The target was an OmpR/PhoB-type domain-containing protein from Bacillota, and the sequence used may represent a single domain of it.

Target sequence: MEYRRVIVHEQEIALTVKEFDILVLLIMNPGRVFTYEVIMDLVWNEDYTYYSRKAINNHVSNLRKKLKTEPGDPDYIKSVTGIGYKFALP

The binder was an antibody Fv, which started as: VH: QVQLVQSGAEVKKPGASVKVSCKASGYTFTSYSIHWVRQAPGQGLEWMGYINPGKGYTKYNEKFKGKATMTSDTSASTAYMELSSLRSDDTAVYYCARVNISGHLYGDYWGQGTTVTVSS VL: DIVMTQSPSTLSASVGDRVTITCKASQSIAKNLAWYQQKPGKAPKLLISDASKLRSGVPSRFSGSGSGTEFTLTISSLQPDDFATYFCQQVLGFPLTFGQGTKLEIK

Structure prediction before any mutation:
């Protein structure tokens, strides 16, 4: 059985299922914009509702905090205002 | 050697239903979604929706909700699309296409198409 | 829905010509665009993803460019095998939508 692991600066980072799935979606497609609706569809397998954006934003916020293991670490996950998120290559 | 092989042409009368199959080979079936796209005679391409066979999840273009039903049989590596209450304007070629579930959303390999003709 | 408008609808050209096909989106789709080639009686074939990434096995005479609302597909030196209909597809949001197509014909 494959082990779902995230390592930053040789440190294993514990992500929730949704945090990991969002990270994988973004990192496997660097530079590509994912709208809130597409994230909800691909990660949650649910239709987008008026509550979905807040749920996505909360998970991304937690993901960003967990990925920042050292002062000065870049923010790899970029907001595309009013649209969604993308992964920015360092 | 990725291949999607679709079922053969169908001729139907208005009001009937049809079930088109799309058998996949050469890759891990549950690692990709199957999208369905139609092309009416002499027309462009129209996205109908998709199924994620690994999750059993479907997403439909609102235009085809109630008309199309997408299913899969993971043990047979086969996706299906059933069209109900057929009308003459459902006459088209119907394609299945493989799309990586990691977020690409474009079809990298396509079936050969299934012609459905609806006539009285 | 995001409307994709291609121009021209039909393009006549000779072998060896440089041709350019344009696709315009009704709103910004960033680089979330694919190009397909379709020959009569055949399924579409993916040529370009992410506006400019050439797919494996596609001849290098094909190139894509653009971002936001305007995109181009360029064939640098037209070959006999290139006479086909070309479609763009936005893959930013649902429903996924195609342009109406550009038929590339022999002059």
């Amino acid at each position: 059985m494959e082990y779902r692991r995230v390592i930053v600066h040789e440190q294993e980072i514990a992500l929730t299922v949704k945090e990991f799935d969002i990270l994988v979606l973004l990192i496997m497609n660097p530079g590509r914009v994912f709208t809130y609706e597409v994230i909800m569809d691909l990660v949650w397998n649910e239709d987008y509702t008026y509550y979905s954006r807040k749920a996505i934003n909360n998970h991304v916020s937690n993901l960003r905090k967990k990925l920042k293991t050292e002062p000065g670490d870049p923010d790899y996950i970029k907001s595309v205002t009013g649209i969604g998120y993308k992964f920015a290559l360092p | 050697q990725v291949q999607l092989v679709q079922s053969g042409a169908e001729v139907k009368k208005p009001g009937a239903s049809v079930k088109v199959s799309c058998k996949a080979s050469g890759y891990t079936f549950t690692s990709y979604s199957i999208h369905w796209v139609r092309q009416a005679p002499g027309q462009g391409l129209e996205w109908m929706g998709y199924i994620n066979p690994g999750k059993g999840y479907t997403k439909y273009n609102e235009k085809f909700k109630g008309k199309a039903t997408m299913t899969s049989d993971t043990s047979a590596s086969t996706a299906y699309m059933e069209l109900s209450s057929l009308r003459s304007d459902d006459t088209a070629v119907y394609y299945c296409a493989r799309v990586n579930i990691s977020g690409h959303l474009y079809g990298d390999y396509w079936g050969q198409g299934t012609t459905v003709t609806v006539s009285s | 829905d995001i409307v994709m408008t291609q121009s021209p609808s039909t393009l006549s050209a000779s072998v060896g010509d440089r041709v350019t096909i344009t696709c315009k989106a009704s709103q910004s789709i960033a680089k979330n665009l694919a190009w397909y080639q379709q020959k009569p009686g055949k399924a579409p074939k993916l040529l370009i993803s992410d506006a400019s990434k050439l797919r494996s096995g596609v001849p290098s005479r094909f190139s894509g460019s653009g971002s936001g609302t305007e995109f181009t597909l360029t064939i640098s030196s037209l070959q006999p095998d290139d006479f086909a209909t070309y479609f763009c597809q936005q893959v930013l949001g649902f429903p996924l939508t195609f342009g109406q197509g550009t038929k590339l014909e022999i002059k």

Numbering is sequential along each chain; antibody residues are marked heavy or light, and all others belong to the target. The site was a stretch of helix and loop, with the basic R32 and its neighbours N29, V33 and T35, the nonpolar V38, and the acidic E37, D41 and D47. All structures and binding changes described here came from a computational model that scored predicted interfaces, and none was measured.

In the starting design, heavy Y50 and heavy Y57 of CDR-H2 hydrogen-bonded to D41, while heavy K59 formed salt bridges with E37 and D47. CDR-H3 met N29, R32 and V38. The light chain covered R32, V33 and T35, and light F94 rested against E37, V38 and D41.

The first design carried heavy K55→Y and was a far poorer predicted binder than the start. The CDR-H2 lysine had only grazed N45, and the tyrosine variant could not be placed reliably on the target. So slight a contact did not explain the loss, although a positive charge may have been useful near this acidic surface.

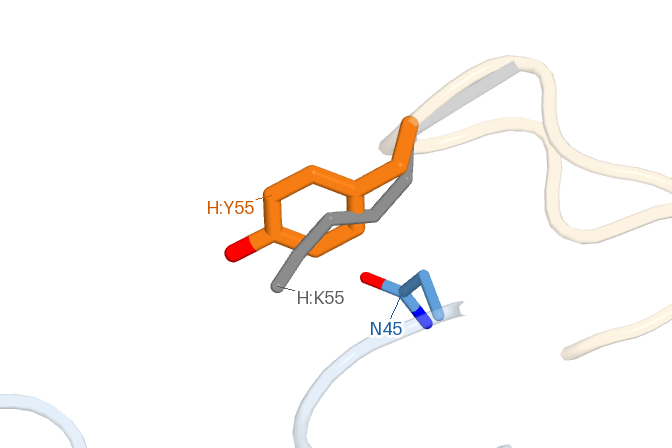
Heavy K55→Y is overlaid on the earlier pose near target N45, with the old side chain in gray, the new one in orange and target residues in blue. Only one of the repeated predictions is pictured each time, with dashes for its possible hydrogen bonds; some don't hold up in repeat predictions, and the text doesn't count them.

Heavy H104→G together with light L92→A left the score about level. In CDR-H3, glycine kept the backbone hydrogen bond to R32 but lacked the histidine's bond to N29. In CDR-L3, alanine exchanged the leucine's packing against V33 and T35 for a backbone bond to T35. Elsewhere, R32 gained light N32 and light D50 as polar partners and lost light V91, while E37 traded its salt bridge with heavy K59 for a backbone bond with light F94. Gains and losses seemed to cancel, and neither mutation was kept.

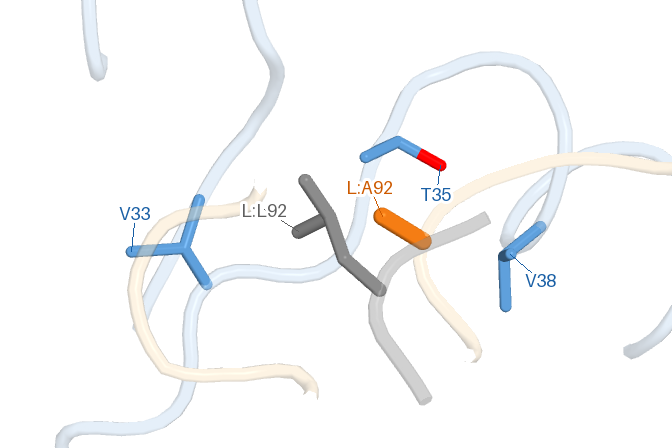
Light L92→A is shown with target V33, T35 and V38.

The next design paired heavy S102→I with light N32→Q and performed much like the start in silico. The CDR-H3 serine had made a backbone hydrogen bond to N29, whereas isoleucine lay against M28. In CDR-L1, glutamine preserved the asparagine's contact with R32 and its bond to the V33 backbone, and added packing against V33. However, heavy H104 lost its bond to N29 and light A30 came away from V33, which may have offset the new contacts. The start remained the best design so far.

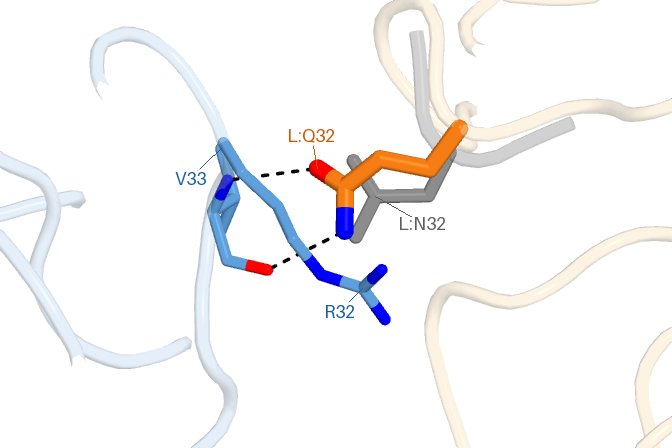
Light N32→Q is shown beside target R32 and V33.

With heavy S102→E, the modelled interface deteriorated sharply. No dependable pose emerged to show what became of the serine's backbone bond to N29. The nearby V24, L25 and M28 are nonpolar, so a carboxylate was probably costly to bury there.

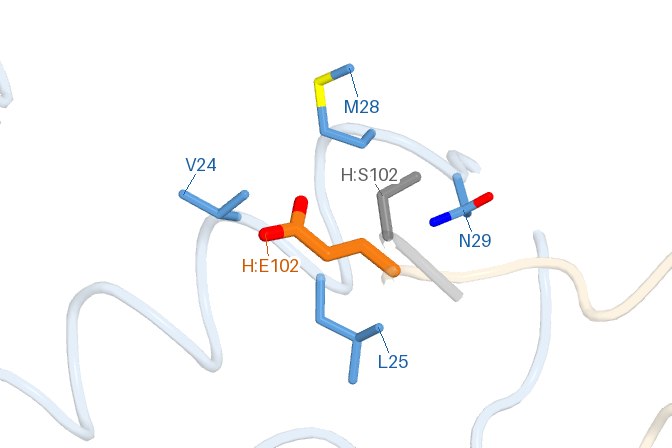
Heavy S102→E is laid onto the earlier pose among target V24, L25, M28 and N29.

Light L92→E was inferior to the start by the score. Leucine had covered V33 and T35, and the glutamate variant's position on the target was uncertain. A charged group was presumably a poor substitute for hydrocarbon against the methyl groups of those residues.

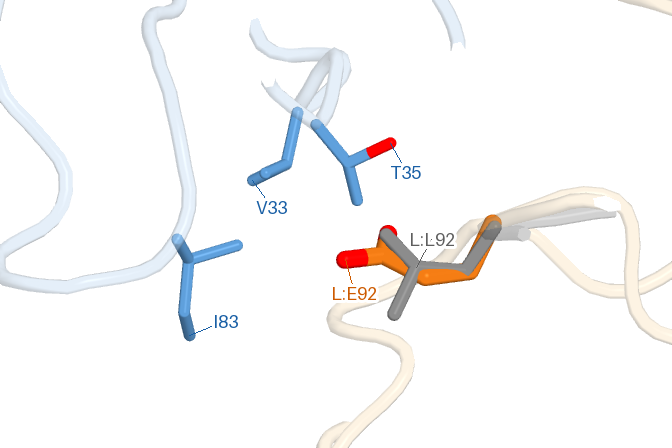
Light L92→E is overlaid on the earlier pose with target V33, T35 and I83.

At the same position, light L92→V underperformed by a wide margin in silico. Valine is nonpolar but shorter than leucine and branched next to the backbone, so it may have failed to reach across V33 and T35. The predicted complex was too uncertain to confirm this, or to explain why valine fared worse than glutamate.

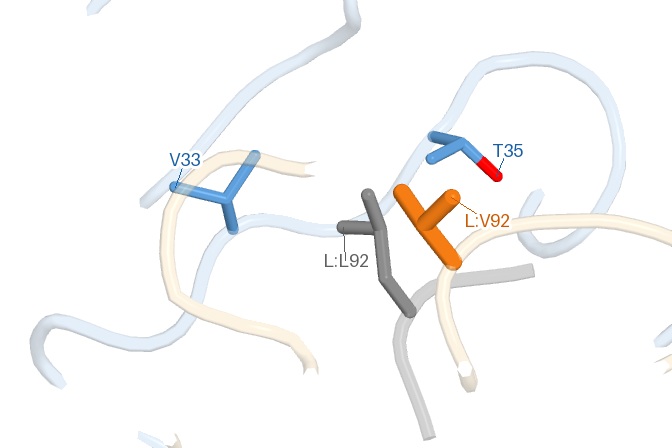
Light L92→V is shown next to target V33 and T35.

Heavy K59→R gave a poorer predicted binder. Lysine had bridged E37 and D47, and no trustworthy contacts could be read for arginine. Since the charge was unchanged, the broader, flat guanidinium group may have fitted less well between the two carboxylates.

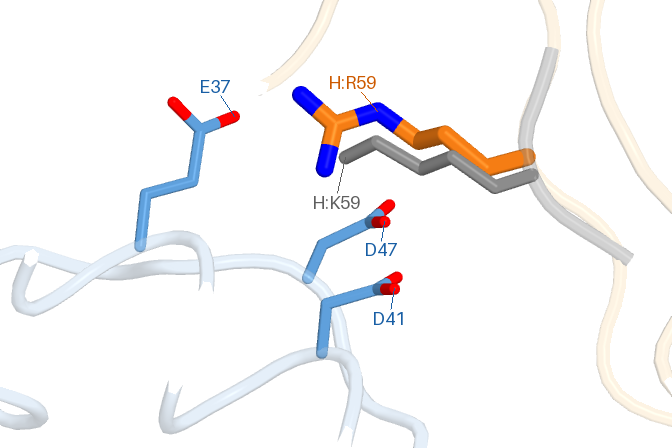
Heavy K59→R is placed on the earlier pose beside target E37, D41 and D47.

The design with heavy K55→F was far inferior by the score. It replaced the lysine that lightly touched N45 and, like the tyrosine variant, had no well-defined binding mode. The similar outcomes suggested that the tyrosine hydroxyl had mattered less than the loss of charge or the addition of a bulky ring.

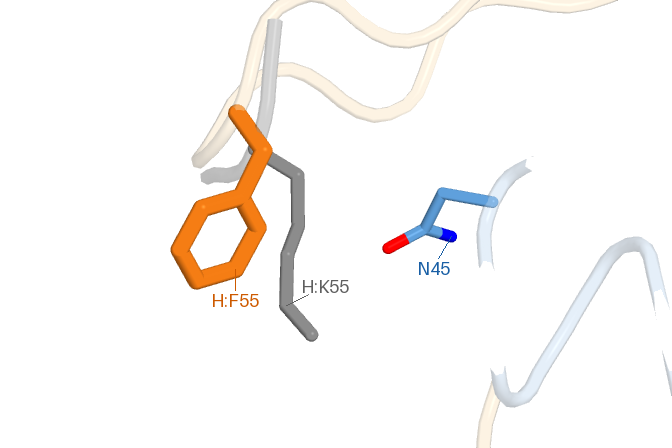
Heavy K55→F is overlaid on the earlier pose near target N45.

Heavy S102→W and light N32→W together scored on a par with the start. Heavy W102 retained the backbone bond to N29 and spread over D21, V24, L25 and M28. Light W32 lay against G31 and R32 but lacked the asparagine's bond to the V33 backbone. Heavy K55 gained a salt bridge with D21, and packing was added at D41 and N29. Against that, heavy G103 lost its bond to R32, heavy L105 left V38 and light A30 left V33. Coverage seemed to have shifted without net benefit, and the pair was not carried forward.

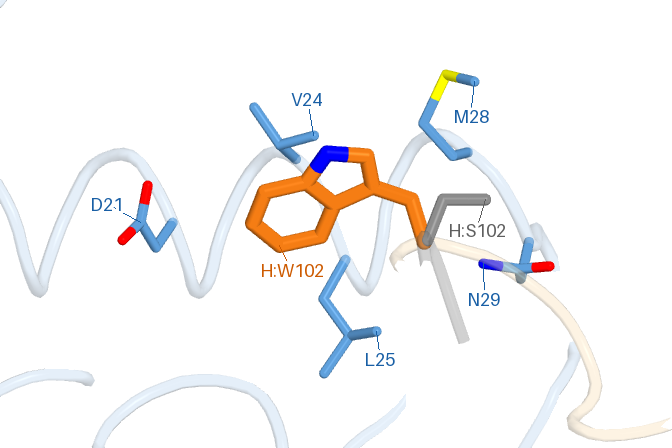
Heavy S102→W is shown with target D21, V24, L25, M28 and N29.

A design combining heavy L105→E with light L92→T underperformed in silico. The heavy-chain leucine in CDR-H3 had touched V38, and the light-chain leucine V33 and T35; their replacements could not be located with confidence. Making both contacts more polar plausibly weakened the modelled packing, but the cost could not be divided between them.

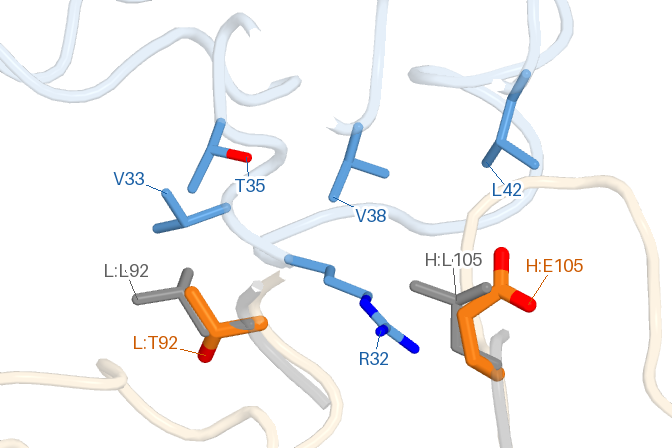
Light L92→T and heavy L105→E are laid onto the earlier pose with target R32, V33, T35, V38 and L42.

Heavy Y50→W with heavy S102→G produced a much poorer predicted binder. Tryptophan lacks the hydroxyl with which tyrosine could bond to D41, and glycine may have loosened the loop where serine had met N29. Either could have contributed, as the mutations came together and yielded no reliable pose.

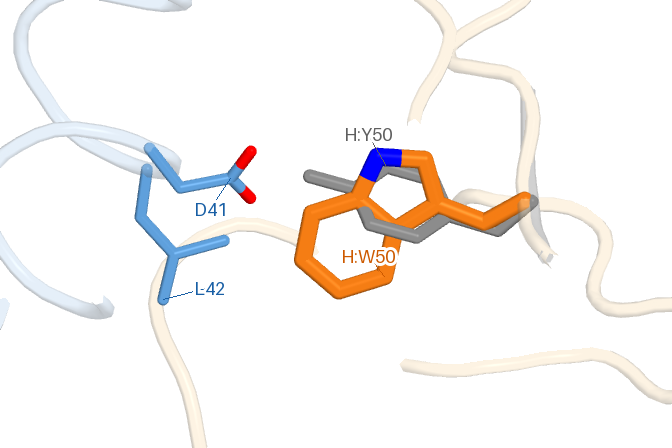
Heavy Y50→W is overlaid on the earlier pose beside target D41 and L42.

After heavy K59→E, the modelled interface deteriorated severely. The variant's placement was unresolved, but an acid where lysine had paired with E37 and D47 would be expected to repel both. This fitted the smaller penalty for arginine, which had at least kept the positive charge.

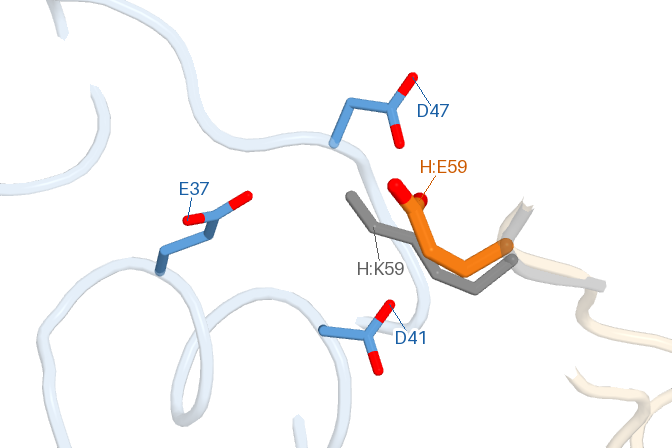
Heavy K59→E is placed on the earlier pose among target E37, D41 and D47.

Heavy H104→G on its own outperformed the start in silico. Histidine had bonded to N29 through its side chain, whereas glycine made backbone hydrogen bonds to both N29 and R32. Heavy G103 lost its bond to R32, and heavy L105 gained contact with L42. Glycine's flexibility may have let CDR-H3 settle more comfortably against the target. The result also implied that light L92→A had cancelled this benefit in the earlier pair. This became the best design so far, and heavy G104 was carried forward.

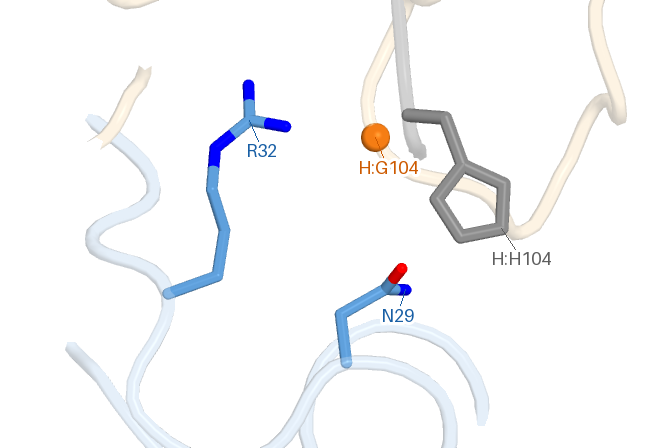
Heavy H104→G is shown with target N29 and R32.

Adding heavy G103→P gave a design inferior by the score to the best design so far. This CDR-H3 glycine had only brushed L25, N29, F34 and L42. Proline made a backbone bond to R32, while heavy Y57 gained a bond to D47 and heavy S102 touched M28. These added contacts did not account for the decline. Proline may have strained the loop, and the glycine was retained.

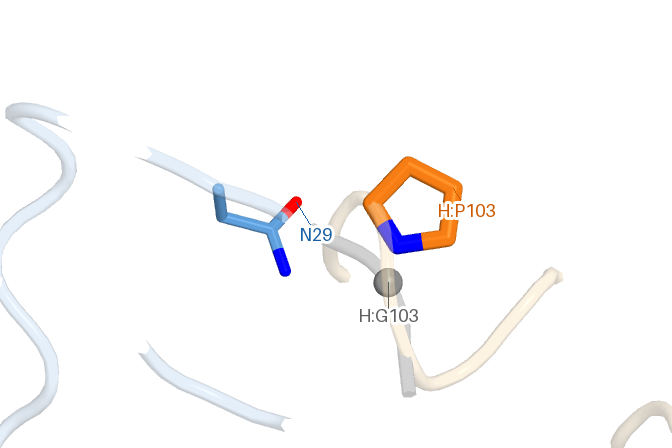
Heavy G103→P is shown near target N29.

Heavy Y50→D and light F94→Y together underperformed heavily in silico. Both original rings had rested on D41, with heavy Y50 also hydrogen-bonding to it and light F94 extending over E37 and V38. No convincing complex was predicted for the variant. Aspartate probably put like charges close together, and the extra hydroxyl in CDR-L3 may have crowded the site, but neither mutation was tested alone.

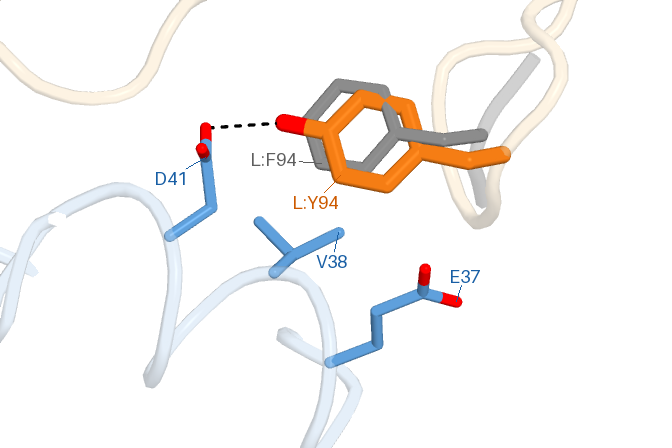
Light F94→Y is shown with target E37, V38 and D41.

With light L92→W, the modelled interface improved. Tryptophan kept the leucine's contacts with V33 and T35 and also reached I83 on a target strand. The wider nonpolar contact apparently outweighed the loss of the heavy K59 salt bridge to E37 and of heavy L105 packing against V38. A need for nonpolar reach would also fit the results for alanine, valine, threonine and glutamate here. Light W92 joined heavy G104 in the best design so far.

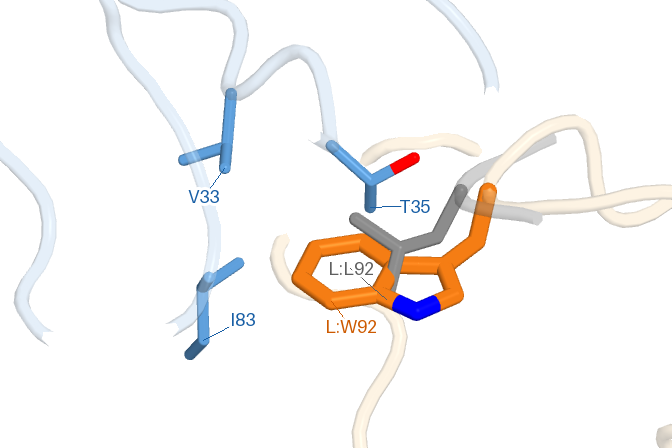
Light L92→W is shown beside target V33, T35 and I83.

On that background, heavy S102→L with light V91→D made a better predicted binder, and both were kept. Leucine exchanged the serine's backbone bond to N29 for packing against D21, V24 and L42. In CDR-L3, aspartate preserved the valine's backbone bond to R32 and added a salt bridge to it, and light D50 in CDR-L2 also paired with that arginine. Heavy G104 lost its bonds to N29 and R32. Nonpolar burial and charge pairing were both plausible sources of the gain, and no design separated them.

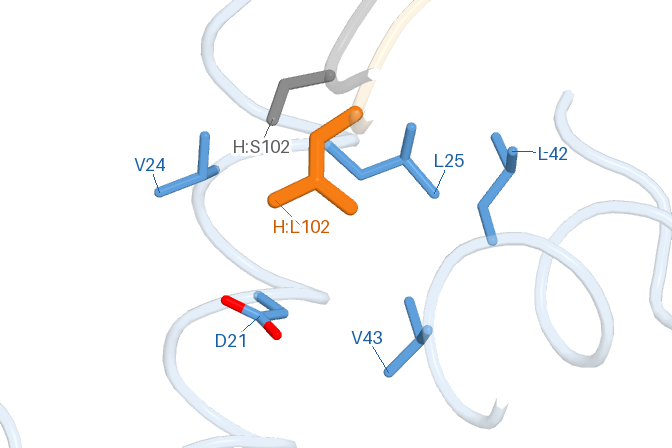
Heavy S102→L is shown among target D21, V24, L25, L42 and V43.

This last design was the best overall, carrying heavy S102→L, heavy H104→G, light V91→D and light L92→W. It was far superior to the start by the score, and its interface was predicted with confidence.

Final sequence: VH: QVQLVQSGAEVKKPGASVKVSCKASGYTFTSYSIHWVRQAPGQGLEWMGYINPGKGYTKYNEKFKGKATMTSDTSASTAYMELSSLRSDDTAVYYCARVNILGGLYGDYWGQGTTVTVSS VL: DIVMTQSPSTLSASVGDRVTITCKASQSIAKNLAWYQQKPGKAPKLLISDASKLRSGVPSRFSGSGSGTEFTLTISSLQPDDFATYFCQQDWGFPLTFGQGTKLEIK

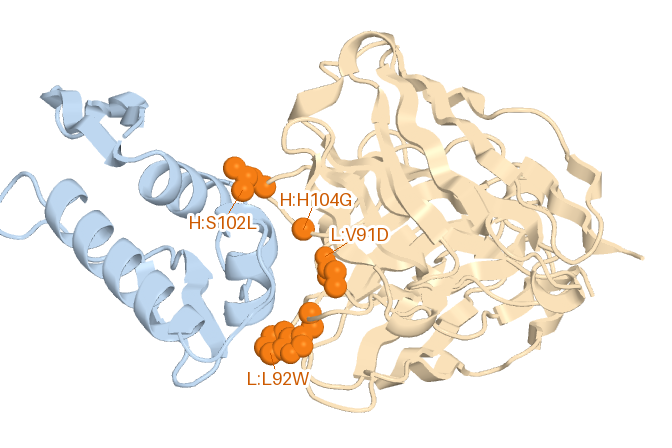
The whole final complex is shown with the target in pale blue, the binder in pale orange and the side chains that differ from the start as orange spheres.

Taken together, the predictions favored a binder that complemented both the acidic and the basic parts of the site. On the acidic side, heavy Y50 and heavy Y57 hydrogen-bonded to D41, light F94 covered E37, V38 and D41, and heavy K59 paired with D47. On the basic side, light D91 and light D50 met R32, while light N32 lay against it and bonded to the V33 backbone. The preferred packing came from a large aromatic at light 92, spanning V33, T35 and I83, and from leucines at heavy 102 and 105 near L42, although heavy L102 and light D91 were supported only as a pair. Glycine was the favored residue of those tried at heavy 103 and 104.

The predictions disfavored acids at heavy 59, heavy 102 and light 92, aromatics in place of heavy K55, and proline at heavy 103. Replacing heavy Y50, heavy L105 or light F94 also looked risky, though that evidence came only from paired mutations. Even the conservative heavy K59→R and light L92→V lowered predicted binding, suggesting that this site needed side chains of suitable length and shape as well as suitable charge and polarity.